Designing a minibinder against a Bacillus uracil-DNA glycosylase-like protein

The target, a uracil-DNA glycosylase-like domain-containing protein from Bacillus, is represented by this sequence: MMTNKLNQIIKKYSYPSINGVYLRPGLYSNNDTNPNIFLVGYNPATPIHIDDLKQSAYQNLILSHKNFISYYEALRVKKGKRKQSPTRKRINDLVTKVFTETNEVMFETNIFSYPTSKEKELRALPKDVIEEVKQPFIEMLHTIQPSIILVHGKRAFINLISILQNLNFLSKDFIFQKQPTFEFLYPNSNKTCTIIPYRHLSRIENQSYQQFQKCLIHEINYKK

The starting design is a 64-residue minibinder: LADADYKNTTDEQKVQILILVAQNAGDDLGDEVWDEIIAWLWGEIELDDEVTERIRRIIRRAEQ

Co-folded model of the target and the binder:
Amino acid sequence: MMTNKLNQIIKKYSYPSINGVYLRPGLYSNNDTNPNIFLVGYNPATPIHIDDLKQSAYQNLILSHKNFISYYEALRVKKGKRKQSPTRKRINDLVTKVFTETNEVMFETNIFSYPTSKEKELRALPKDVIEEVKQPFIEMLHTIQPSIILVHGKRAFINLISILQNLNFLSKDFIFQKQPTFEFLYPNSNKTCTIIPYRHLSRIENQSYQQFQKCLIHEINYKK
Amino acid sequence: LADADYKNTTDEQKVQILILVAQNAGDDLGDEVWDEIIAWLWGEIELDDEVTERIRRIIRRAEQ
């Protein structure tokens, strides 16, 4: 299997955390290429536990987008849920459209790699665990240095800003563009990252979604 | 920035406001109000006066 840096980080952090819940650093469909776009939420849904799979099996599963999605959909159906949530369907549509129109791969990730059924369950974790489960995102950001971060949801945005400040990536004098986006410069690099803030994908209306897709595609083409 | 005309703001001003709100109000804002601020950022709506005044108060406090 391919040994790119992103896959190594995903494997490194695919271990059971508190309550036997596996961390979920992220997913993407082209394991041979480092993605240039991060799609960033707050934390994953639908936990997978150590009792469901041995660690080596989980690590192999999460490194295969097709196999993970098949397992995940089967797990949801077994639990009496829809095969695909509205959020999953919108993510799949966006990822496909972006690849079709720009040839760019999107990496589906979250600020916190710890899945929960509800966001408040994440916030109830001990502070040292909350810091632990944030480290996969920080390491992936440092190592991969995407050109574009799409951040969706209030808590994802708040925590992204805090991370960028703590890393000294976000100066008090922000760099701005003419669209509702902003950018920062990676330290010791000529590379910038454009941040595109958006509402949680579960609450998208069609007109807003179309305008958002247009902006994203524009930013991708500009940065080529 | 607290005294800006929120009905006639540049995209740059809107982003500055969003970042200051995120830094200073955080989880005190409800998700629905946050979604309104994002819709305003994208030019889909005008903010209502109540939300505008909440934002002004947050930014004035931050600028002190």
């Amino acid at each position: 299997m391919m040994t790119n840096k992103l896959n190594q980080i995903i494997k490194k952090y695919s271990y059971p955390s508190i309550n036997g819940v596996y961390l979920r650093p992220g997913l993407y469909s082209n394991n041979d290429t480092n993605p240039n776009i991060f799609l960033v939420g707050y934390n994953p849904a639908t936990p997978i536990h150590i009792d469901d799979l041995k660690q080596s099996a989980y690590q192999n599963l999460i490194l295969s987008h097709k196999n993970f999605i098949s397992y995940y959909e089967a797990l949801r159906v077994k639990k009496g849920k829809r095969k695909q949530s509205p959020t999953r369907k919108r993510i799949n549509d966006l990822v496909t459209k972006v690849f079709t129109e720009t040839n760019e791969v999107m990496f589906e990730t979250n600020i916190f790699s710890y899945p929960t059924s509800k966001e408040k369950e994440l916030r109830a974790l001990p502070k040292d665990v909350i810091e632990e489960v944030k480290q996969p995102f920080i390491e992936m950001l440092h190592t991969i240095q995407p050109s574009i971060i799409l951040v969706h949801g209030k808590r994802a945005f708040i925590n992204l800003i805090s991370i960028l400040q703590n890393l000294n990536f976000l100066s008090k004098d922000f760099i701005f563009q003419k669209q509702p986006t902003f950018e920062f410069l990676y330290p010791n690099s000529n590379k910038t990252c454009t941040i595109i803030p958006y509402r949680h994908l579960s609450r998208i209306e069609n007109q807003s979604y179309q305008q958002f897709q247009k902006c994203l595609i524009h930013e991708i083409n500009y940065k080529k | 920035l607290a005294d800006a005309d929120y009905k006639n703001t540049t995209d740059e001003q809107k982003v500055q406001i969003l970042i200051l709100v995120a830094q200073n109000a955080g989880d005190d804002l409800g998700d629905e109000v946050w979604d309104e601020i994002i819709a305003w950022l994208w030019g889909e709506i005008e903010l209502d006066d109540e939300v505008t005044e909440r934002i002004r108060r947050i930014i004035r406090r931050a600028e002190q």

The site on the target has a hydrophobic center that includes F157, F174, F176, P180, F182 and P197, bordered by the basic residues K154, R155, R199 and R203. The binder covers it with V15, L18, L19's starting counterpart I19 and A22 from helix 1, and W34, I38, L41 and W42 from helix 2, while acidic side chains meet the basic border. Throughout, residues numbered above 100 belong to the target and the rest to the binder.

All structures and effects here come from comparing computed models, not from measurement. Each mutant is built on, and judged against, the best design so far, called the working design.

When D27->E is introduced into the starting design, predicted binding improves. This loop residue forms a salt bridge with target R155 both before and after. Glutamate keeps the charge and adds a methylene, which may let it reach the arginine more comfortably. Nearer the other end of the site, binder D11 picks up target F176 and binder V15 loses P180. The mutant becomes the working design.

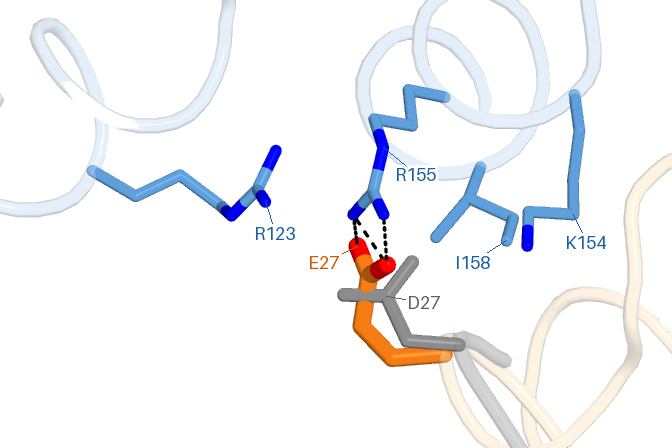
D27->E, with the old side chain in gray, the new one in orange, and target R123, K154, R155 and I158 in blue. Only one of the repeated predictions is pictured each time, with dashes for its possible hydrogen bonds; the discussion ignores those that don't recur across predictions.

The L29->D substitution severely compromises predicted affinity. Neither residue holds a steady target contact in this comparison, so direct contacts do not explain the loss. Other interactions rearrange, with binder E12 leaving target F176 and binder E44 switching its hydrogen bond from S208 to Y198. Perhaps the leucine supports the binder's own loop in a way that a short, charged side chain cannot. L29 stays.

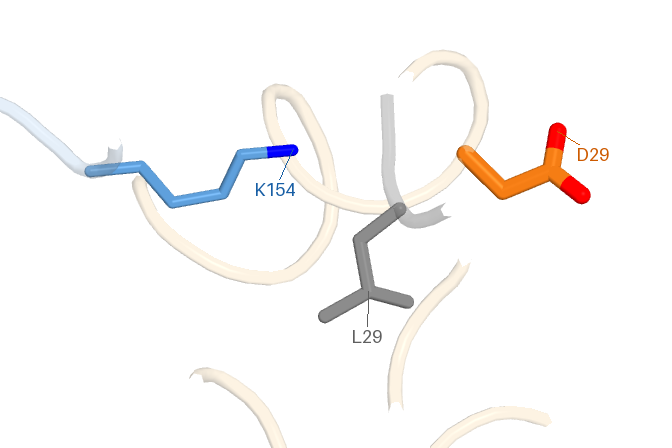
L29->D, shown with target K154.

For D11->L, E12->Q, E27->D and I38->R together, the prediction is far worse. In the working design, D11 and E12 lie against target F176, E27 pairs with R155, and I38 rests on P197, Y198 and R199. The mutant cannot be placed reliably on the target. An arginine beside target R199 is a plausible source of repulsion, but the blame cannot be divided, and none of the substitutions is kept.

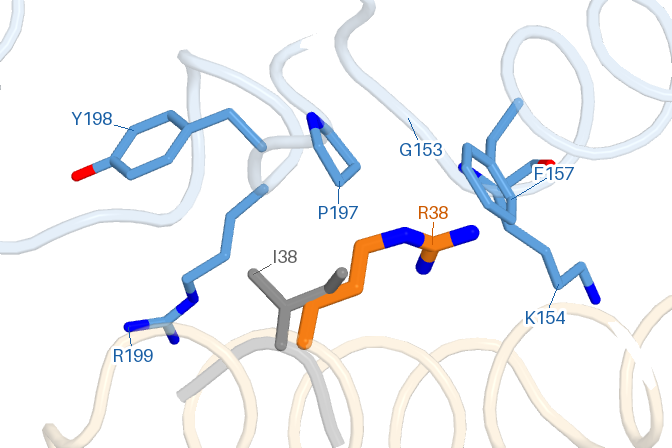
I38->R, shown with target F157, P197, Y198 and R199.

Compared with the working design, D11->H produces looser modelled binding. At this helix 1 position, aspartate touches target F176, whereas histidine lies against Q179 and P180 in the same target loop. The bulkier ring may fit that loop awkwardly, a reminder that new contacts need not be favorable ones. The substitution is dropped.

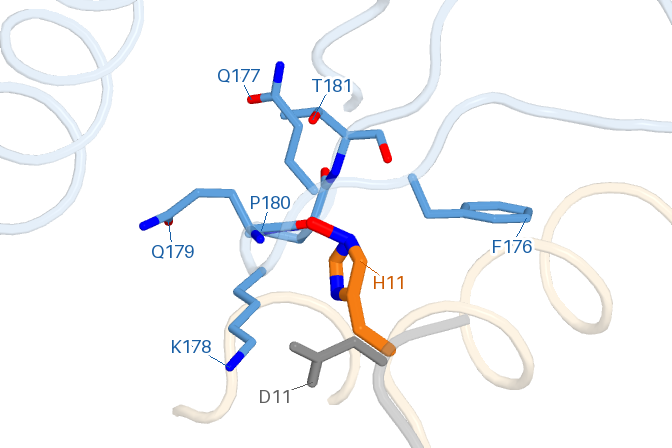
D11->H beside the target loop from F176 to T181.

I38->T is predicted to reduce affinity for the target. The isoleucine on helix 2 spans target P197, Y198 and R199, but threonine reaches only R199. Hydrogen bonds from binder Q23 to target Q165 and from binder E44 to S208 also disappear. A smaller, more polar side chain probably covers this patch less well, and I38 is retained.

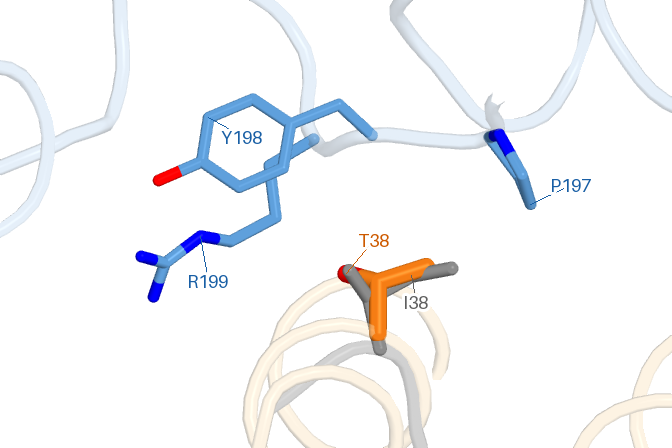
I38->T, shown with target P197, Y198 and R199.

For D11->P, the predicted outcome is a gain of affinity. Proline gives up the contact with target F176 and only grazes Q177, K178 and Q179, so the contacts offer little explanation. Position 11 lies near the start of helix 1, where proline is often well tolerated, and its rigid backbone may help set the helix in place. P11 enters the working design.

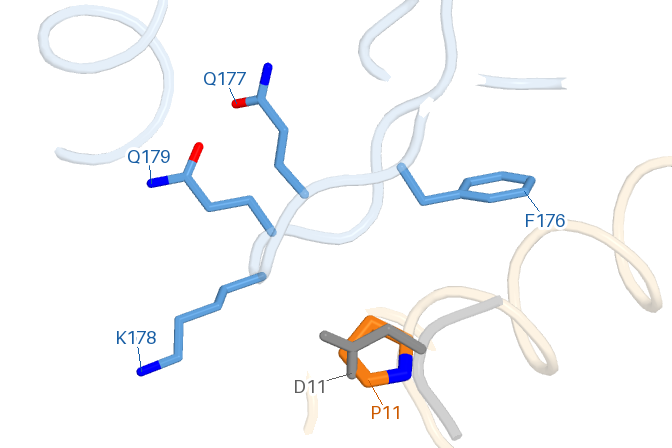
D11->P, shown with target F176, Q177, K178 and Q179.

When G30->L, D35->S, I38->K and L41->I are introduced together, predicted binding is greatly weakened, and no dependable binding arrangement emerges. Beforehand, G30 brushes target K154, D35 forms a salt bridge with R203, I38 rests on Y198 and R199, and L41 covers P180 and P197. Removing an acid and adding a lysine near the target's arginines could be costly, although no single cause is isolated. The whole set is discarded.

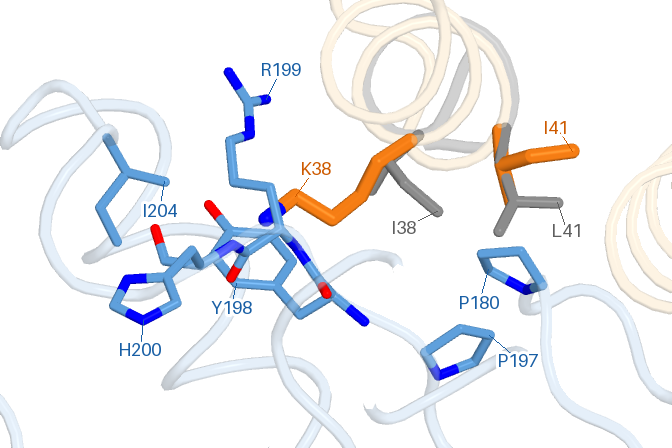
I38->K and L41->I laid onto the earlier design's pose, with target P180, P197, Y198 and R199.

The combination of P11->Y, Q23->H, G26->W and D31->W sharply compromises predicted affinity. In the working design, Q23 contacts target I161 and D31 forms salt bridges with K154 and R155, while P11 and G26 only skim the target. The mutant's placement is too uncertain for its contacts to be read. Lost charge pairing and added bulk may both contribute, and the working design stands.

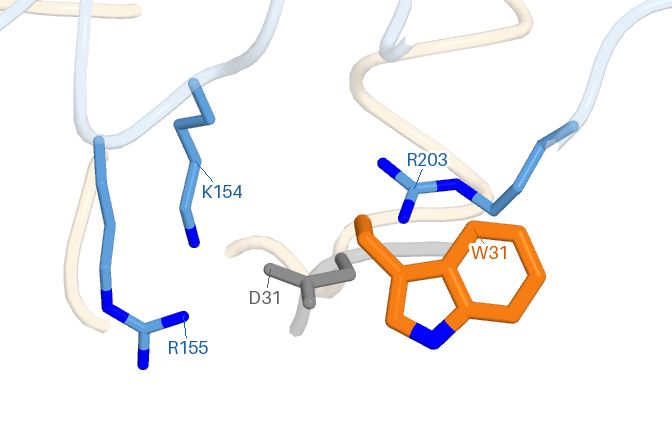
D31->W, shown with target K154, R155 and R203.

For I19->L, Q23->R, A25->G and D48->S, the computed verdict is better. On helix 1, L19 keeps the contacts with target I161, F174 and F182 and also reaches F157, while R23 trades packing against I161 for a hydrogen bond to Q165. Loop positions 25 and 48 make no lasting target contact before or after. Leucine's different branching may suit the aromatic patch, but the credit belongs to the group, and all four are carried forward.

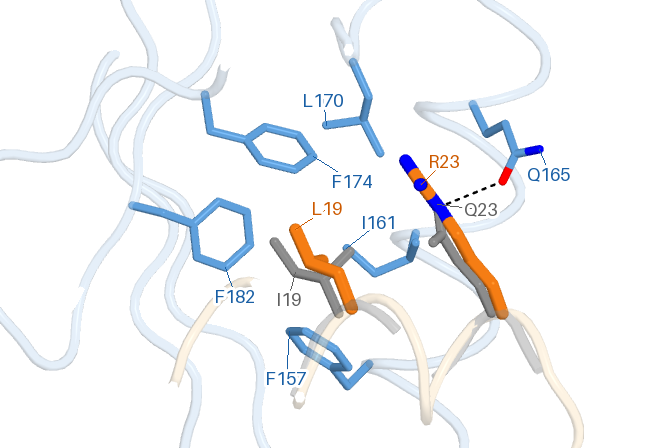
I19->L and Q23->R, shown with target F157, I161, Q165, F174 and F182.

Set against this working design, Q16->R produces roughly equivalent modelled binding. The glutamine on helix 1 has no steady target contact at this stage, while arginine lies against target F176. Its long side chain can cover an aromatic ring, but any benefit is apparently too small to show, and Q16 is kept.

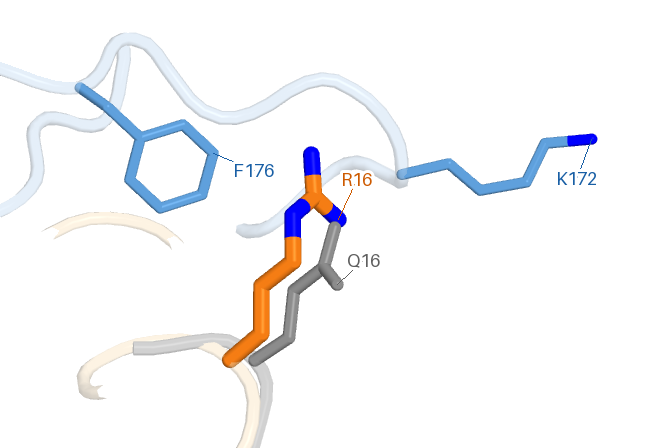
Q16->R, shown with target K172 and F176.

V15->T with R23->Y is predicted to reduce affinity. V15 sits against target F176 and F182, whereas threonine keeps F182 and exchanges F176 for Q177. Tyrosine leans on target I161 and Q165 without the arginine's hydrogen bond. Either a hydroxyl among the phenylalanines or the missing bond could account for the loss, and neither substitution is adopted.

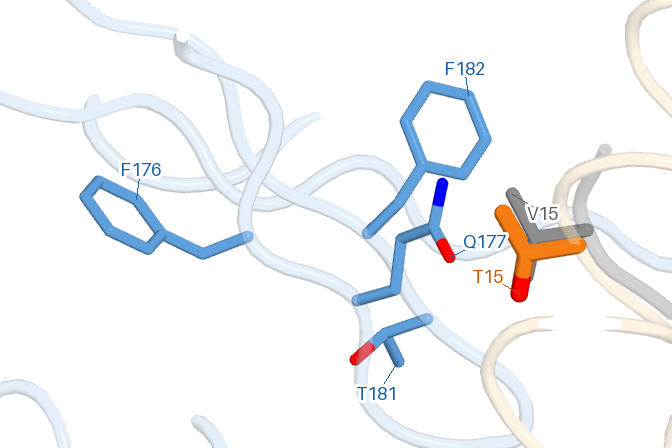
V15->T, shown with target F176, Q177, T181 and F182.

For Q16->R with L20->K, the predicted outcome is a gain of affinity. R16 again meets target F176, while position 20 on helix 1 has no persistent target contact as either residue. Since Q16->R alone makes little difference, the gain appears to need K20, by itself or together with R16. The contacts do not show why, though lysine may suit an exposed helix surface better than leucine. Both join the working design.

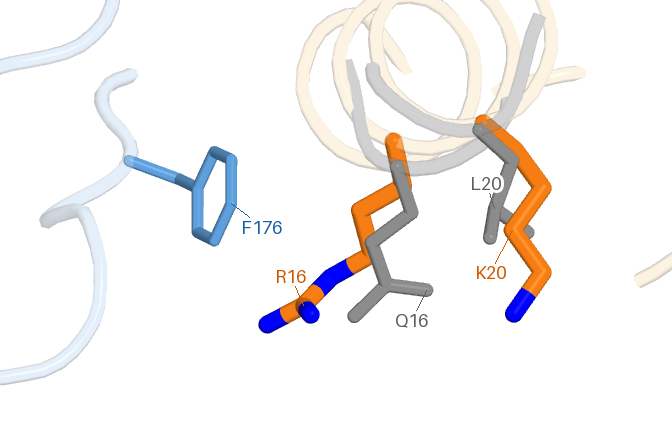
Q16->R and L20->K, shown with target F176.

When W34->F is introduced, predicted binding is much weaker. The tryptophan on helix 2 lies across target K154, F157 and I158. Phenylalanine loses I158 and touches G153, and the binder shifts on the target. Binder V15 leaves P180 and F182, while binder R16 finds D173 and I175. The larger ring probably helps seat the whole binder, so even an exchange between aromatics can be disruptive. W34 stays.

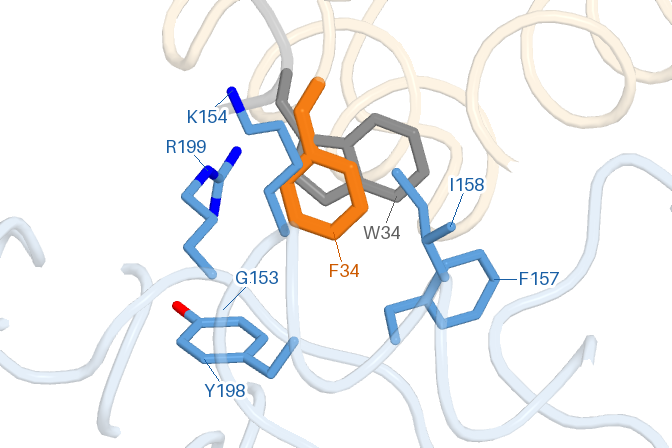
W34->F, shown with target G153, K154, F157 and I158.

The E12->R substitution leaves predicted affinity about the same. Both side chains reach from helix 1 to target F176. Because reversing the charge matters so little, the contact probably relies on the aliphatic stretch that the two residues share. The working design keeps E12.

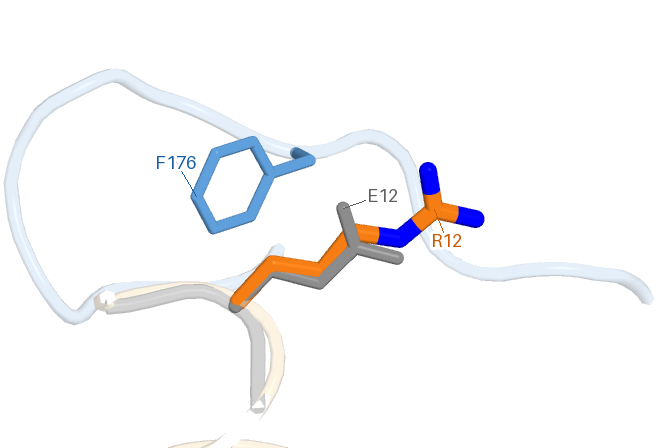
E12->R, shown with target F176.

For P11->L, R23->N, D35->Y and E44->G, the prediction is far worse, with no trustworthy placement on the target. In the working design, P11 now rests on target K178, Q179 and P180, and R23 makes only glancing contacts. D35 pairs with target R203, while E44 pairs with R199 and hydrogen bonds to S208. Losing both acids is a plausible cause, though neither is tested alone. The set is rejected.

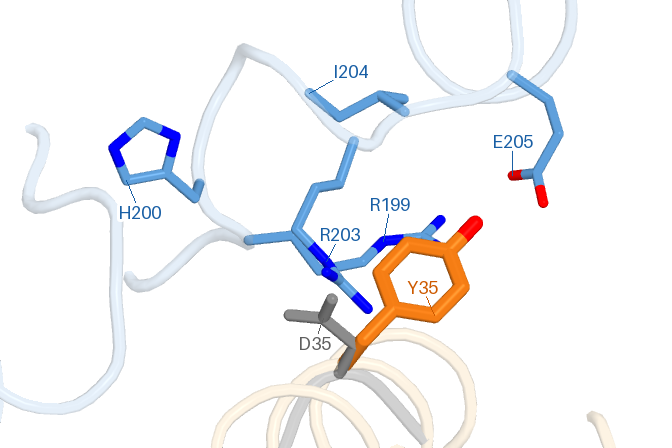
D35->Y laid onto the earlier design's pose, with target R199, H200 and R203.

Compared with the working design, R16->V produces much looser modelled binding. Valine loses the contact with target F176, and binder E27 loses a backbone hydrogen bond to K154. The missing F176 contact is unlikely to be the whole story, since glutamine also lacks it and fares about as well as arginine in the earlier comparison. Valine is branched close to the backbone and may destabilize helix 1. R16 remains.

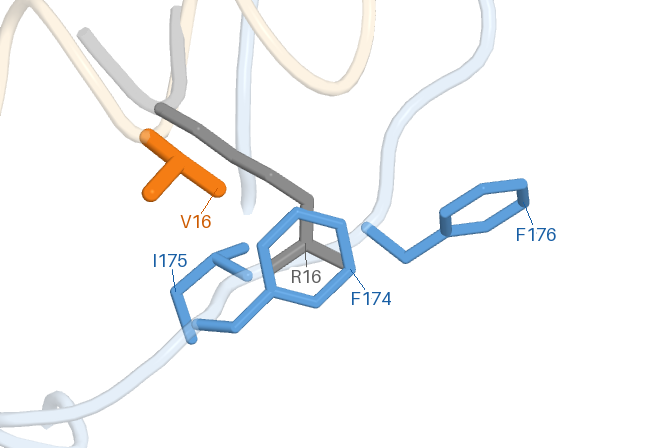
R16->V, shown with target F174, I175 and F176.

The best design overall carries D11->P, Q16->R, I19->L, L20->K, Q23->R, A25->G, D27->E and D48->S, and is predicted to bind far better than the start. Its sequence is: LADADYKNTTPEQKVRILLKVARNGGEDLGDEVWDEIIAWLWGEIELSDEVTERIRRIIRRAEQ

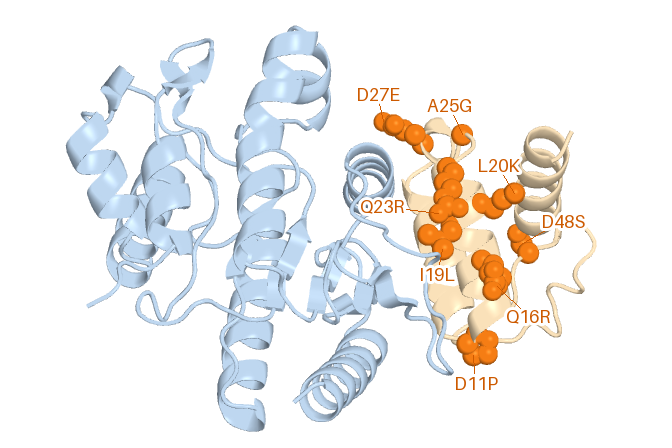
The final complex, with the target in pale blue, the binder in pale orange, and side chains that differ from the start as orange spheres.

Against this target, the predictions favor two hydrophobic helix faces bordered by acids. On helix 1, binder V15, L18, L19 and A22 cover the target's phenylalanine-rich patch. On helix 2, tryptophan is preferred to phenylalanine at 34 and isoleucine to threonine at 38. L41 and W42 extend the packing around target P180 and P197, though neither is tested individually. Along the border, binder E27 and D31 meet target K154 and R155, D35 meets R203, and E44 meets R199. Glutamate is favored over aspartate at 27, while the case for the other acids rests on contacts and grouped substitutions.

Elsewhere in the binder, the predictions favor proline at 11 and arginine at 16 together with lysine at 20, and they accept glutamate or arginine at 12. They argue against histidine at 11, valine at 16 and aspartate at 29. Less certainly, they also disfavor a polar residue at 15, a positive charge at 38, and removal of the acids that face the target's basic border.